Design review: a 64-residue minibinder against the regulator YafY

The target is the putative DNA-binding transcriptional regulator YafY from Agromyces atrinae; the sequence used may be one domain of it.

Target sequence: MPLGGAGDVDLETVTVIARAIRESRSLRIDYRRHDGTEVRRTIEPHRIVHTGTRWYVVARDPDRDAWRTLRLDRMTPRLPLGKPFAPREIPDEAVREFTTHSITAAPYRYRYRVRMHAPAAEVAAHFGPSIAAVTALDDETCELTAGTGSPEEFALYIGTTGIDFDVLYGDDLRVTLRDLSARFASAAES

The site joins two helical stretches of the target, L11 to E23 and D92 to T100, to a strand running from R47 to H50, with W55 and the loops at D8 to D10 and T51 to G52 alongside. It is a mixed surface. L11, V14, I48, V49, W55 and V95 are greasy, while R19, R22, R47 and R96 carry positive charge and E12, E23 and D92 negative charge.

The binder has three helices and a short strand.

Starting design: VTFSELLEIFNQPPFIIFNFDTILKFLKKLRKKMKKGKFSKKAIKKVEKAIKKLEKSERKRRRR

This is the structural model for those sequences.
């Protein structure tokens, strides 16, 4: 398999960034923001990360004195390489934590794990693959992991499947499920 | 959400952190697989050029 995939990444982009890291040189880029606008930035690249489907660079933005996790498929690096910079030492654990936080903070803060009382294929049919990770536990049950904007949103997503489930991870989800149950029962009986 | 909980969520796909050496090693493994597979000479040549550029960059850093 080549380096392509969702949001194709040019091999030259990876190569230029790797060179900039090795030589401790800043890199000018054109970057496409989420809203589709393009901006020019100078970055001090430090590490390249692959998360299974996407390539990122962890880099310092010296103009804003901030760390960024930038998608390689949204950038066009410019040559020649820029000014030398003093690289910061970043342990792998910190890179993983920062990248994970940057990726997850934008859309969803609440992540839960449940055991679904149905086969993985049946459960997966209810959700898009970008929304939930579904893994078979056996022929009749599976584990679902997903993130949402609130415990209530997760509860409703799972509830709409009509499939029985157990909470494996998420004490605040358990509290929410109890609260929703009481509220629904009250509404039904008014 | 704790750090452990985030790691569990992202544990399924490979999460690979590259430095220069591991990028170079990755490209060399890719070249080997491409030569065994159904990849064009043009595609293999692009990977070989990338490897050469990275090796040149390494020599520049070590020059005295």
């Amino acid at each position: 398999m080549p380096l392509g995939g969702a949001g194709d990444v040019d091999l030259e982009t990876v190569t230029v960034i790797a060179r900039a890291i090795r030589e401790s040189r800043s890199l000018r880029i054109d970057y496409r923001r989420h809203d589709g606008t393009e901006v020019r930035r100078t970055i001090e690249p430090h590490r390249i990360v692959h998360t299974g489907t996407r390539w990122y660079v962890v880099a310092r933005d010296p103009d804003r004195d901030a760390w960024r996790t930038l998608r390689l498929d949204r950038m066009t690096p410019r040559l020649p390489l820029g000014k030398p910079f003093a690289p910061r030492e970043i342990p792998d654990e910190a890179v993983r934590e920062f990248t994970t936080h940057s990726i997850t903070a934008a859309p969803y803060r609440y992540r839960y794990r449940v055991r679904m009382h149905a086969p993985a294929a049946e459960v997966a049919a209810h959700f898009g693959p970008s929304i939930a990770a579904v893994t078979a536990l056996d022929d009749e049950t599976c584990e679902l992991t997903a993130g949402t904007g609130s415990p209530e949103e997760f509860a409703l997503y799972i509830g709409t499947t009509g499939i029985d489930f157990d909470v494996l991870y998420g004490d605040d989800l358990r509290v929410t499920l109890r609260d929703l149950s009481a509220r629904f029962a009250s509404a039904a009986e008014s | 959400v704790t750090f452990s909980e985030l790691l569990e969520i992202f544990n399924q796909p490979p999460f690979i952190i590259f430095n220069f050496d591991t990028i170079l090693k990755f490209l060399k493994k890719l070249r080997k697989k491409m030569k065994k597979g159904k990849f064009s000479k043009k595609a293999i040549k692009k990977v070989e050029k990338a490897i050469k550029k990275l090796e040149k960059s390494e020599r520049k850093r070590r020059r005295r």

In the starting model, the binder's strand pairs with the target's: I16 and F18 make backbone hydrogen bonds with H50 and I48. Just before it, P14 makes another with G52, and F15 sits against V49, T51, R96 and T99. Helix 2 places I23 against I48, and helix 3 runs along the target's first helix, ending in charged residues near R22 and E23. Structures and binding effects alike are computed, by scoring interfaces that a model generated, and nothing here has been measured. Whether any of these designs binds is unknown.

1. The first mutant is I9Y/I16T/K46V, with one replacement each in helix 1, the strand and helix 3. Once the three are introduced, the interaction between binder and target is predicted to persist essentially unaltered, and the baseline stays as it was. I9 has no steady contact with the target, and neither does Y9. Residue 46 only grazes the target's L11, as lysine or as valine. T16 keeps the backbone hydrogen bond with H50, which probably explains why losing the isoleucine side chain costs so little. The model also loses F18's backbone hydrogen bond to R47 and D21's salt bridge with R22, with no visible penalty.

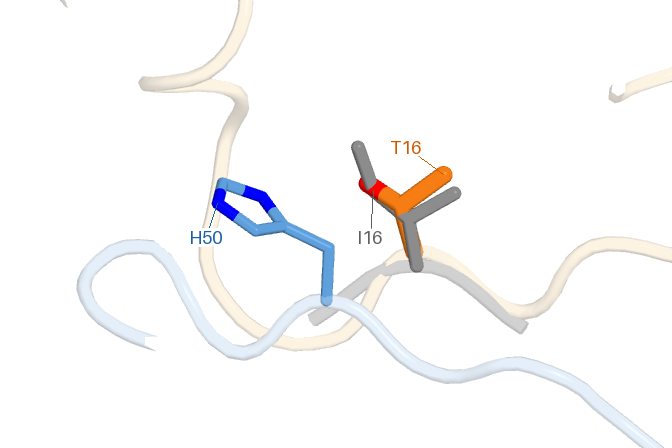
Close-up of I16T beside the target's H50, with the old side chain in gray, the new one in orange and the target in blue. These views use one predicted model apiece and draw its polar contacts as dashes; some don't hold up in repeat predictions, and the text doesn't count them.

2. The next mutant is I23R, a single replacement in helix 2. Once it is made, the interaction with the target is predicted to be severely undermined, so the baseline is kept. I23 rests against the target's I48 in the baseline. The arginine mutant has no reliably modelled interface, so its new contacts cannot be read. The likely reason is that a long, charged side chain is a poor substitute for a greasy one facing isoleucine.

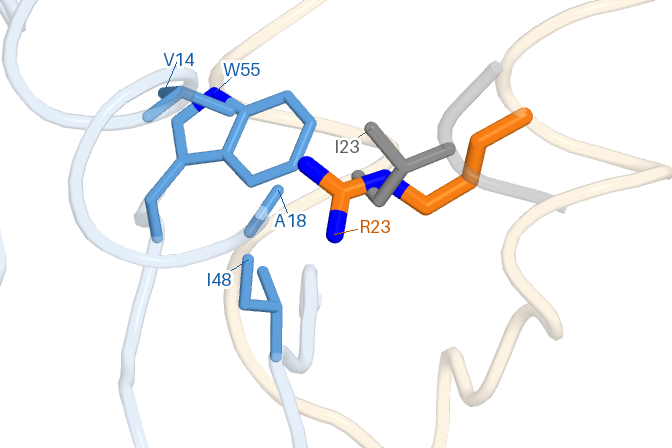
Close-up of I23R laid onto the earlier design's pose, near the target's V14, A18, I48 and W55.

3. K46R/K53Y changes two lysines of helix 3. If the binder takes on this pair, its engagement with the target will likely be impaired, and the baseline does not move. K46 has only a glancing contact with L11, whereas K53 lies against T15. Neither new side chain is placed with confidence. K46R keeps the charge, so the bulky ring of Y53 is the likelier source of trouble, but the two replacements are not tested apart.

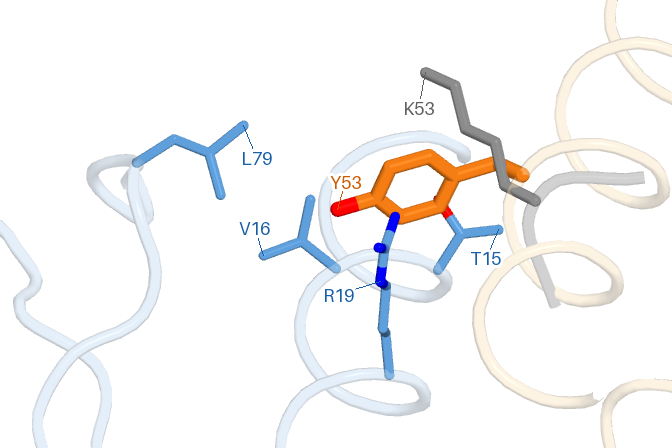
Close-up of K53Y near the target's T15, V16, R19 and L79.

4. R61A shortens a side chain near the end of helix 3. Applied to the baseline, it is predicted to favor binding, and it is carried forward. R61 sits against the target's R22, placing two positive charges close together. A61 still touches R22 but brings no charge, so relief of that repulsion is a reasonable inference. The gain comes even though the model loses the salt bridge between D21 and R22.

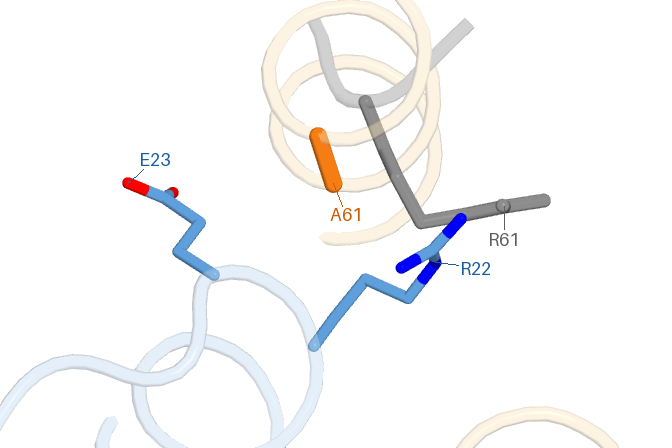
Close-up of R61A near the target's R22 and E23.

5. I17F/K60A/A61L combines a strand replacement with two in helix 3, one of them at the newly introduced alanine. Of the two, the baseline and this mutant, the better predicted binder is the baseline, by a wide margin. In the baseline, I17 packs against D92, V95 and R96, K60 forms a salt bridge with E23, and A61 touches R22. None of the three new side chains has a trustworthy position. K60A removes the positive partner of E23, which probably contributes, but the shares of I17F and A61L remain unknown.

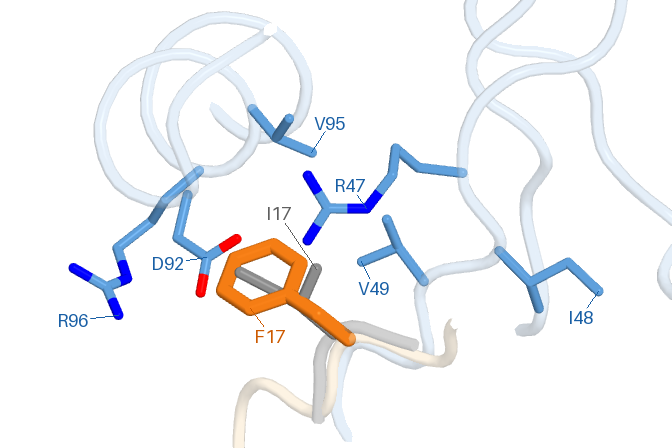
Close-up of I17F near the target's R47, I48, V49, D92, V95 and R96.

6. F3R/K53H/A61L touches helix 1 once and helix 3 twice. Once these replacements are introduced, the interaction is predicted to weaken greatly, and the baseline remains in place. F3 packs against the target's W55, K53 against T15 and A61 against R22. The mutant's interface is too uncertain to show what replaces those contacts. Putting a charge where F3 meets an aromatic residue is a plausible cause, though the bundle cannot confirm it.

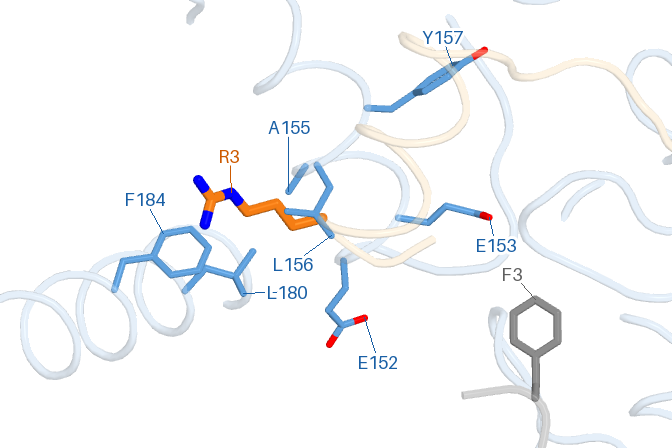
Close-up of F3R laid onto the earlier design's pose, near the target's E152, E153, A155, L156, Y157, L180 and F184.

7. I17Q is tested alone, in the strand. Once it is made, the interaction with the target is predicted to be undermined, plainly but not drastically, and the baseline is retained. Here the new contacts are readable. Q17 gains a hydrogen bond to R47 and another, from its side chain, to the backbone of D92. It still packs on D92 and V95 but no longer on R96, and F18 loses its backbone hydrogen bond to R47. The inference is that added polar contacts do not repay the loss of a greasy side chain here.

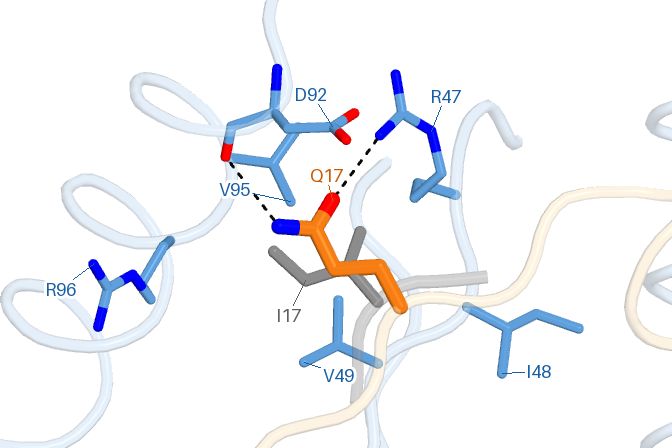
Close-up of I17Q near the target's R47, I48, V49, D92, V95 and R96.

8. Q12E adds a negative charge in the loop before the strand. If the binder takes on this replacement, its engagement with the target will likely be preserved, at about the baseline's level, so the baseline is not replaced. Neither Q12 nor E12 has a steady contact with the target, which fits the lack of effect. At the far end of helix 3, R64 loses a side-chain hydrogen bond to the backbone of E23, and R62 comes near the like-charged R22.

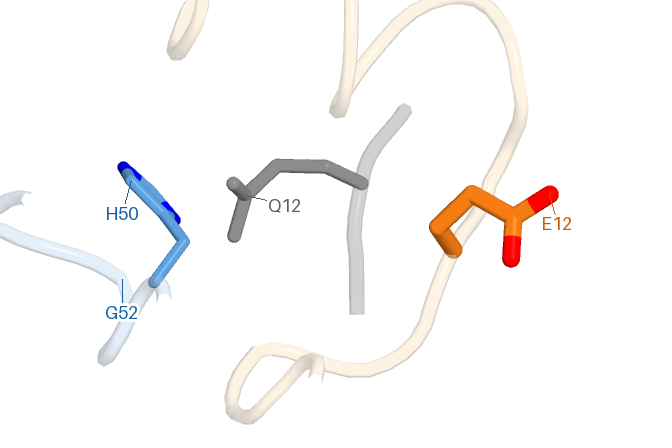
Close-up of Q12E near the target's H50 and G52.

9. F15G/E58F strips a side chain from the loop before the strand and puts an aromatic ring in helix 3. Applied to the baseline, the pair is predicted to disfavor binding strongly, and it is dropped. F15 covers V49, T51, R96 and T99, while E58 forms a salt bridge with R22. The mutant's own contacts are not dependable. Glycine has no side chain to fill F15's place and phenylalanine no charge to pair with R22, so both losses may matter; their shares cannot be separated.

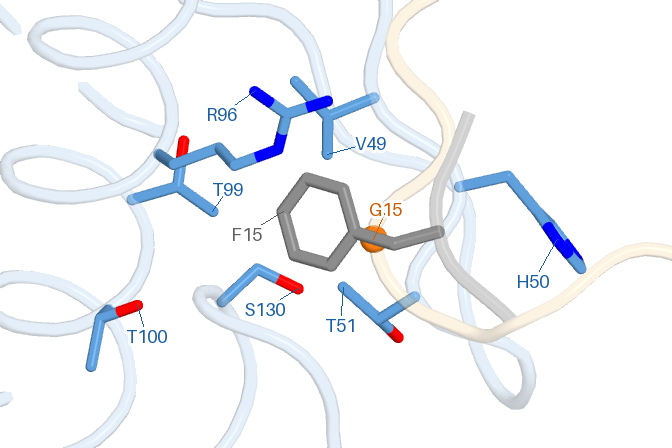
Close-up of F15G near the target's V49, H50, T51, R96, T99, T100 and S130.

10. K46E/A50V alters two residues of helix 3 near the target's L11. Of the two, the baseline and this mutant, the better predicted binder is again the baseline, and the gap is large. Yet V50 keeps A50's packing on L11 and T15, and E46 loses only a faint touch on L11. Elsewhere, L6 gains contact with L11 while L54 loses R19. These modest shifts do not explain so large a fall.

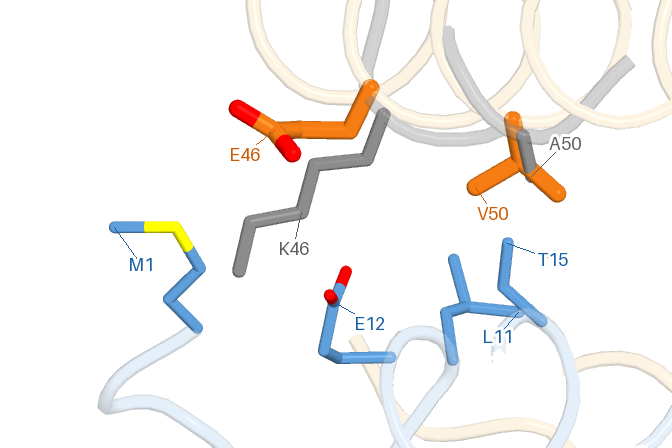
Close-up of A50V and K46E near the target's M1, L11, E12 and T15.

11. L7Y/I16S pairs a helix 1 replacement with one in the strand. Once both are introduced, the interaction between binder and target is predicted to strengthen, and the pair joins the baseline. L7 has no steady contact, whereas Y7 packs on H50 and W55. S16 keeps the backbone hydrogen bond with H50, as T16 does in the first mutant. The new aromatic contact is the likeliest source of the gain, although neither replacement is tested alone. I23 also gains packing on V14, while F18's backbone hydrogen bond to R47 and L54's contact with R19 are lost.

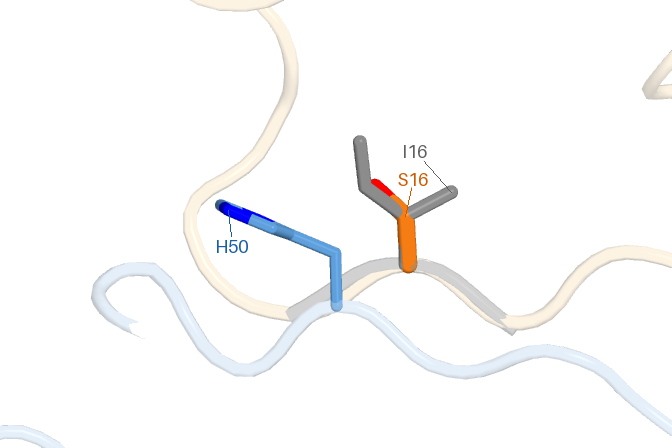
Close-up of I16S beside the target's H50.

12. E8F/F20I changes helix 1 and the start of helix 2. Once the two are made, the interaction with the target is predicted to be heavily undermined, and the baseline holds. Position 8 has no steady contact before or after. F20 packs on A18 and R22, but the smaller I20 reaches only R22. I23 loses its packing on V14 and I48, and K53 loses T15, while E58 regains a salt bridge with R22. The lost greasy packing in helix 2 probably outweighs that salt bridge, though the pair is not separated.

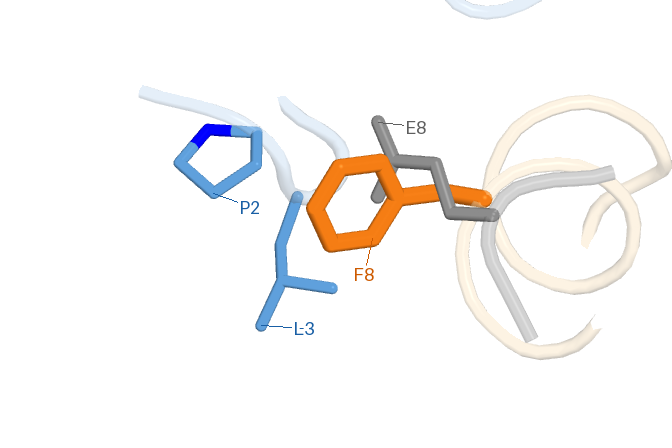
Close-up of E8F near the target's P2 and L3.

13. F20D/V47E/E58Q places two acids on greasy positions and removes one elsewhere. If the binder takes on all three, its engagement with the target will likely be badly impaired, and the baseline is unchanged. F20 packs on A18 and R22, while V47 and E58 only brush L11 and R22. The new interface cannot be read reliably. Loss of F20's large aromatic side chain is a likely contributor, even though an aspartate might be expected to suit R22.

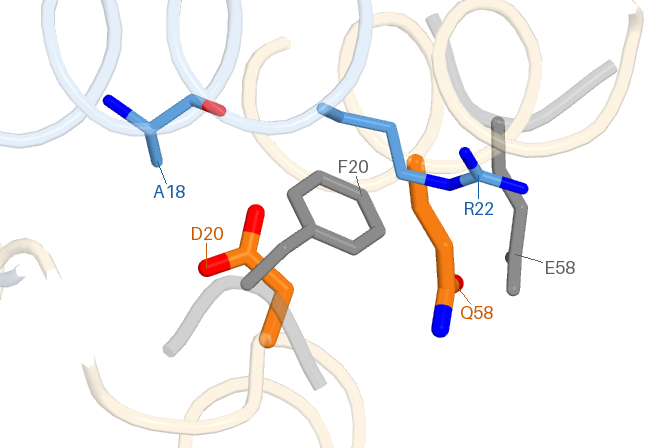
Close-up of F20D and E58Q laid onto the earlier design's pose, near the target's A18 and R22.

14. F18Y/E58D/K60R combines a strand replacement with two that keep their charge in helix 3. Applied to the baseline, the trio is predicted to favor binding, and all three are carried forward. Y18 retains the backbone hydrogen bond with I48 and the packing on I48 and W55. D58 forms a salt bridge with R22, which E58 only brushes in this baseline. R60 forms one with E23, at the price of sitting near the like-charged R19. The two salt bridges are the likely source of the gain, but no single replacement can claim it.

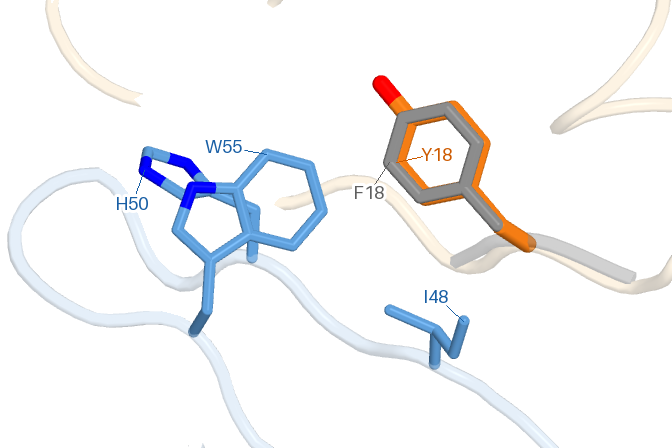
Close-up of F18Y near the target's I48, H50 and W55.

15. F3I is a single replacement in helix 1. Of the two, the baseline and this mutant, the better predicted binder is neither, so the baseline stands. That is surprising from the contacts: F3 makes a backbone hydrogen bond with V9 and packs on L11, V14 and W55, while I3 has no steady contact at all. The contacts do not explain why so little changes.

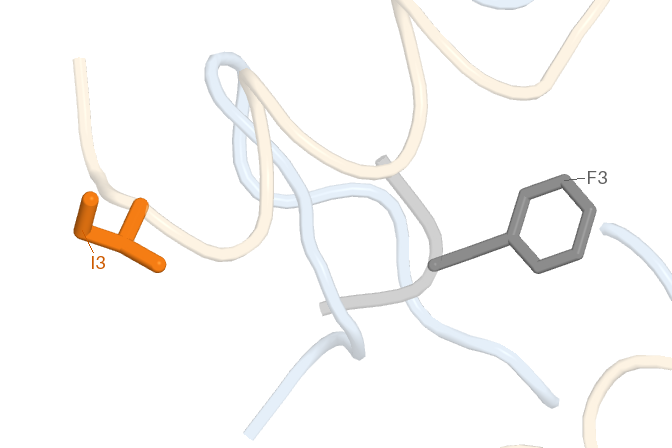
Close-up of F3I, with the old binder laid onto the new pose and no target residue close enough to be drawn.

The best design overall is therefore the one that carries L7Y, I16S, F18Y, E58D, K60R and R61A. It is predicted to bind far better than the starting design.

Final design: VTFSELYEIFNQPPFSIYNFDTILKFLKKLRKKMKKGKFSKKAIKKVEKAIKKLEKSDRRARRR

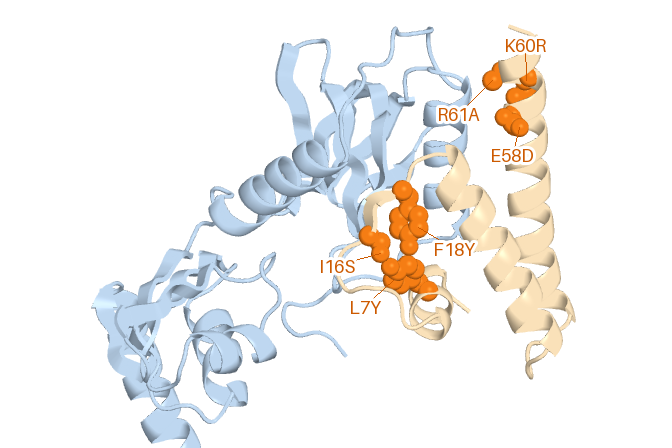
The whole final complex, with the target in pale blue, the binder in pale orange and the side chains that differ from the start as orange spheres.

What this target wants from a binder, as far as the predictions go, is a strand paired with R47 to H50 and greasy or aromatic side chains on either side of it. At position 16 the backbone does the work, and threonine and serine both appear in mutants that hold or gain. Position 17 favors isoleucine: glutamine alone is worse, and phenylalanine fails within a bundle. Position 18 accepts tyrosine in a successful trio. I23 should stay greasy, since arginine alone is strongly disfavored. F15 and F20 are best left aromatic, though every replacement there is tested in company. Y7 is worth keeping for its contacts with H50 and W55. F3 is less certain, because isoleucine alone is neutral while arginine appears only in a failing bundle.

Helix 3 needs charges matched to the target's: an acid at 58 for R22 and a base at 60 for E23. Position 61 favors a small, uncharged residue; removing arginine helps by itself, and leucine appears only in mutants that fail. K53 is best left alone, as tyrosine and histidine both accompany losses. The predictions advise against charge on the greasy contacts, extra positive charge against R22, and trading greasy packing for polar contacts at position 17.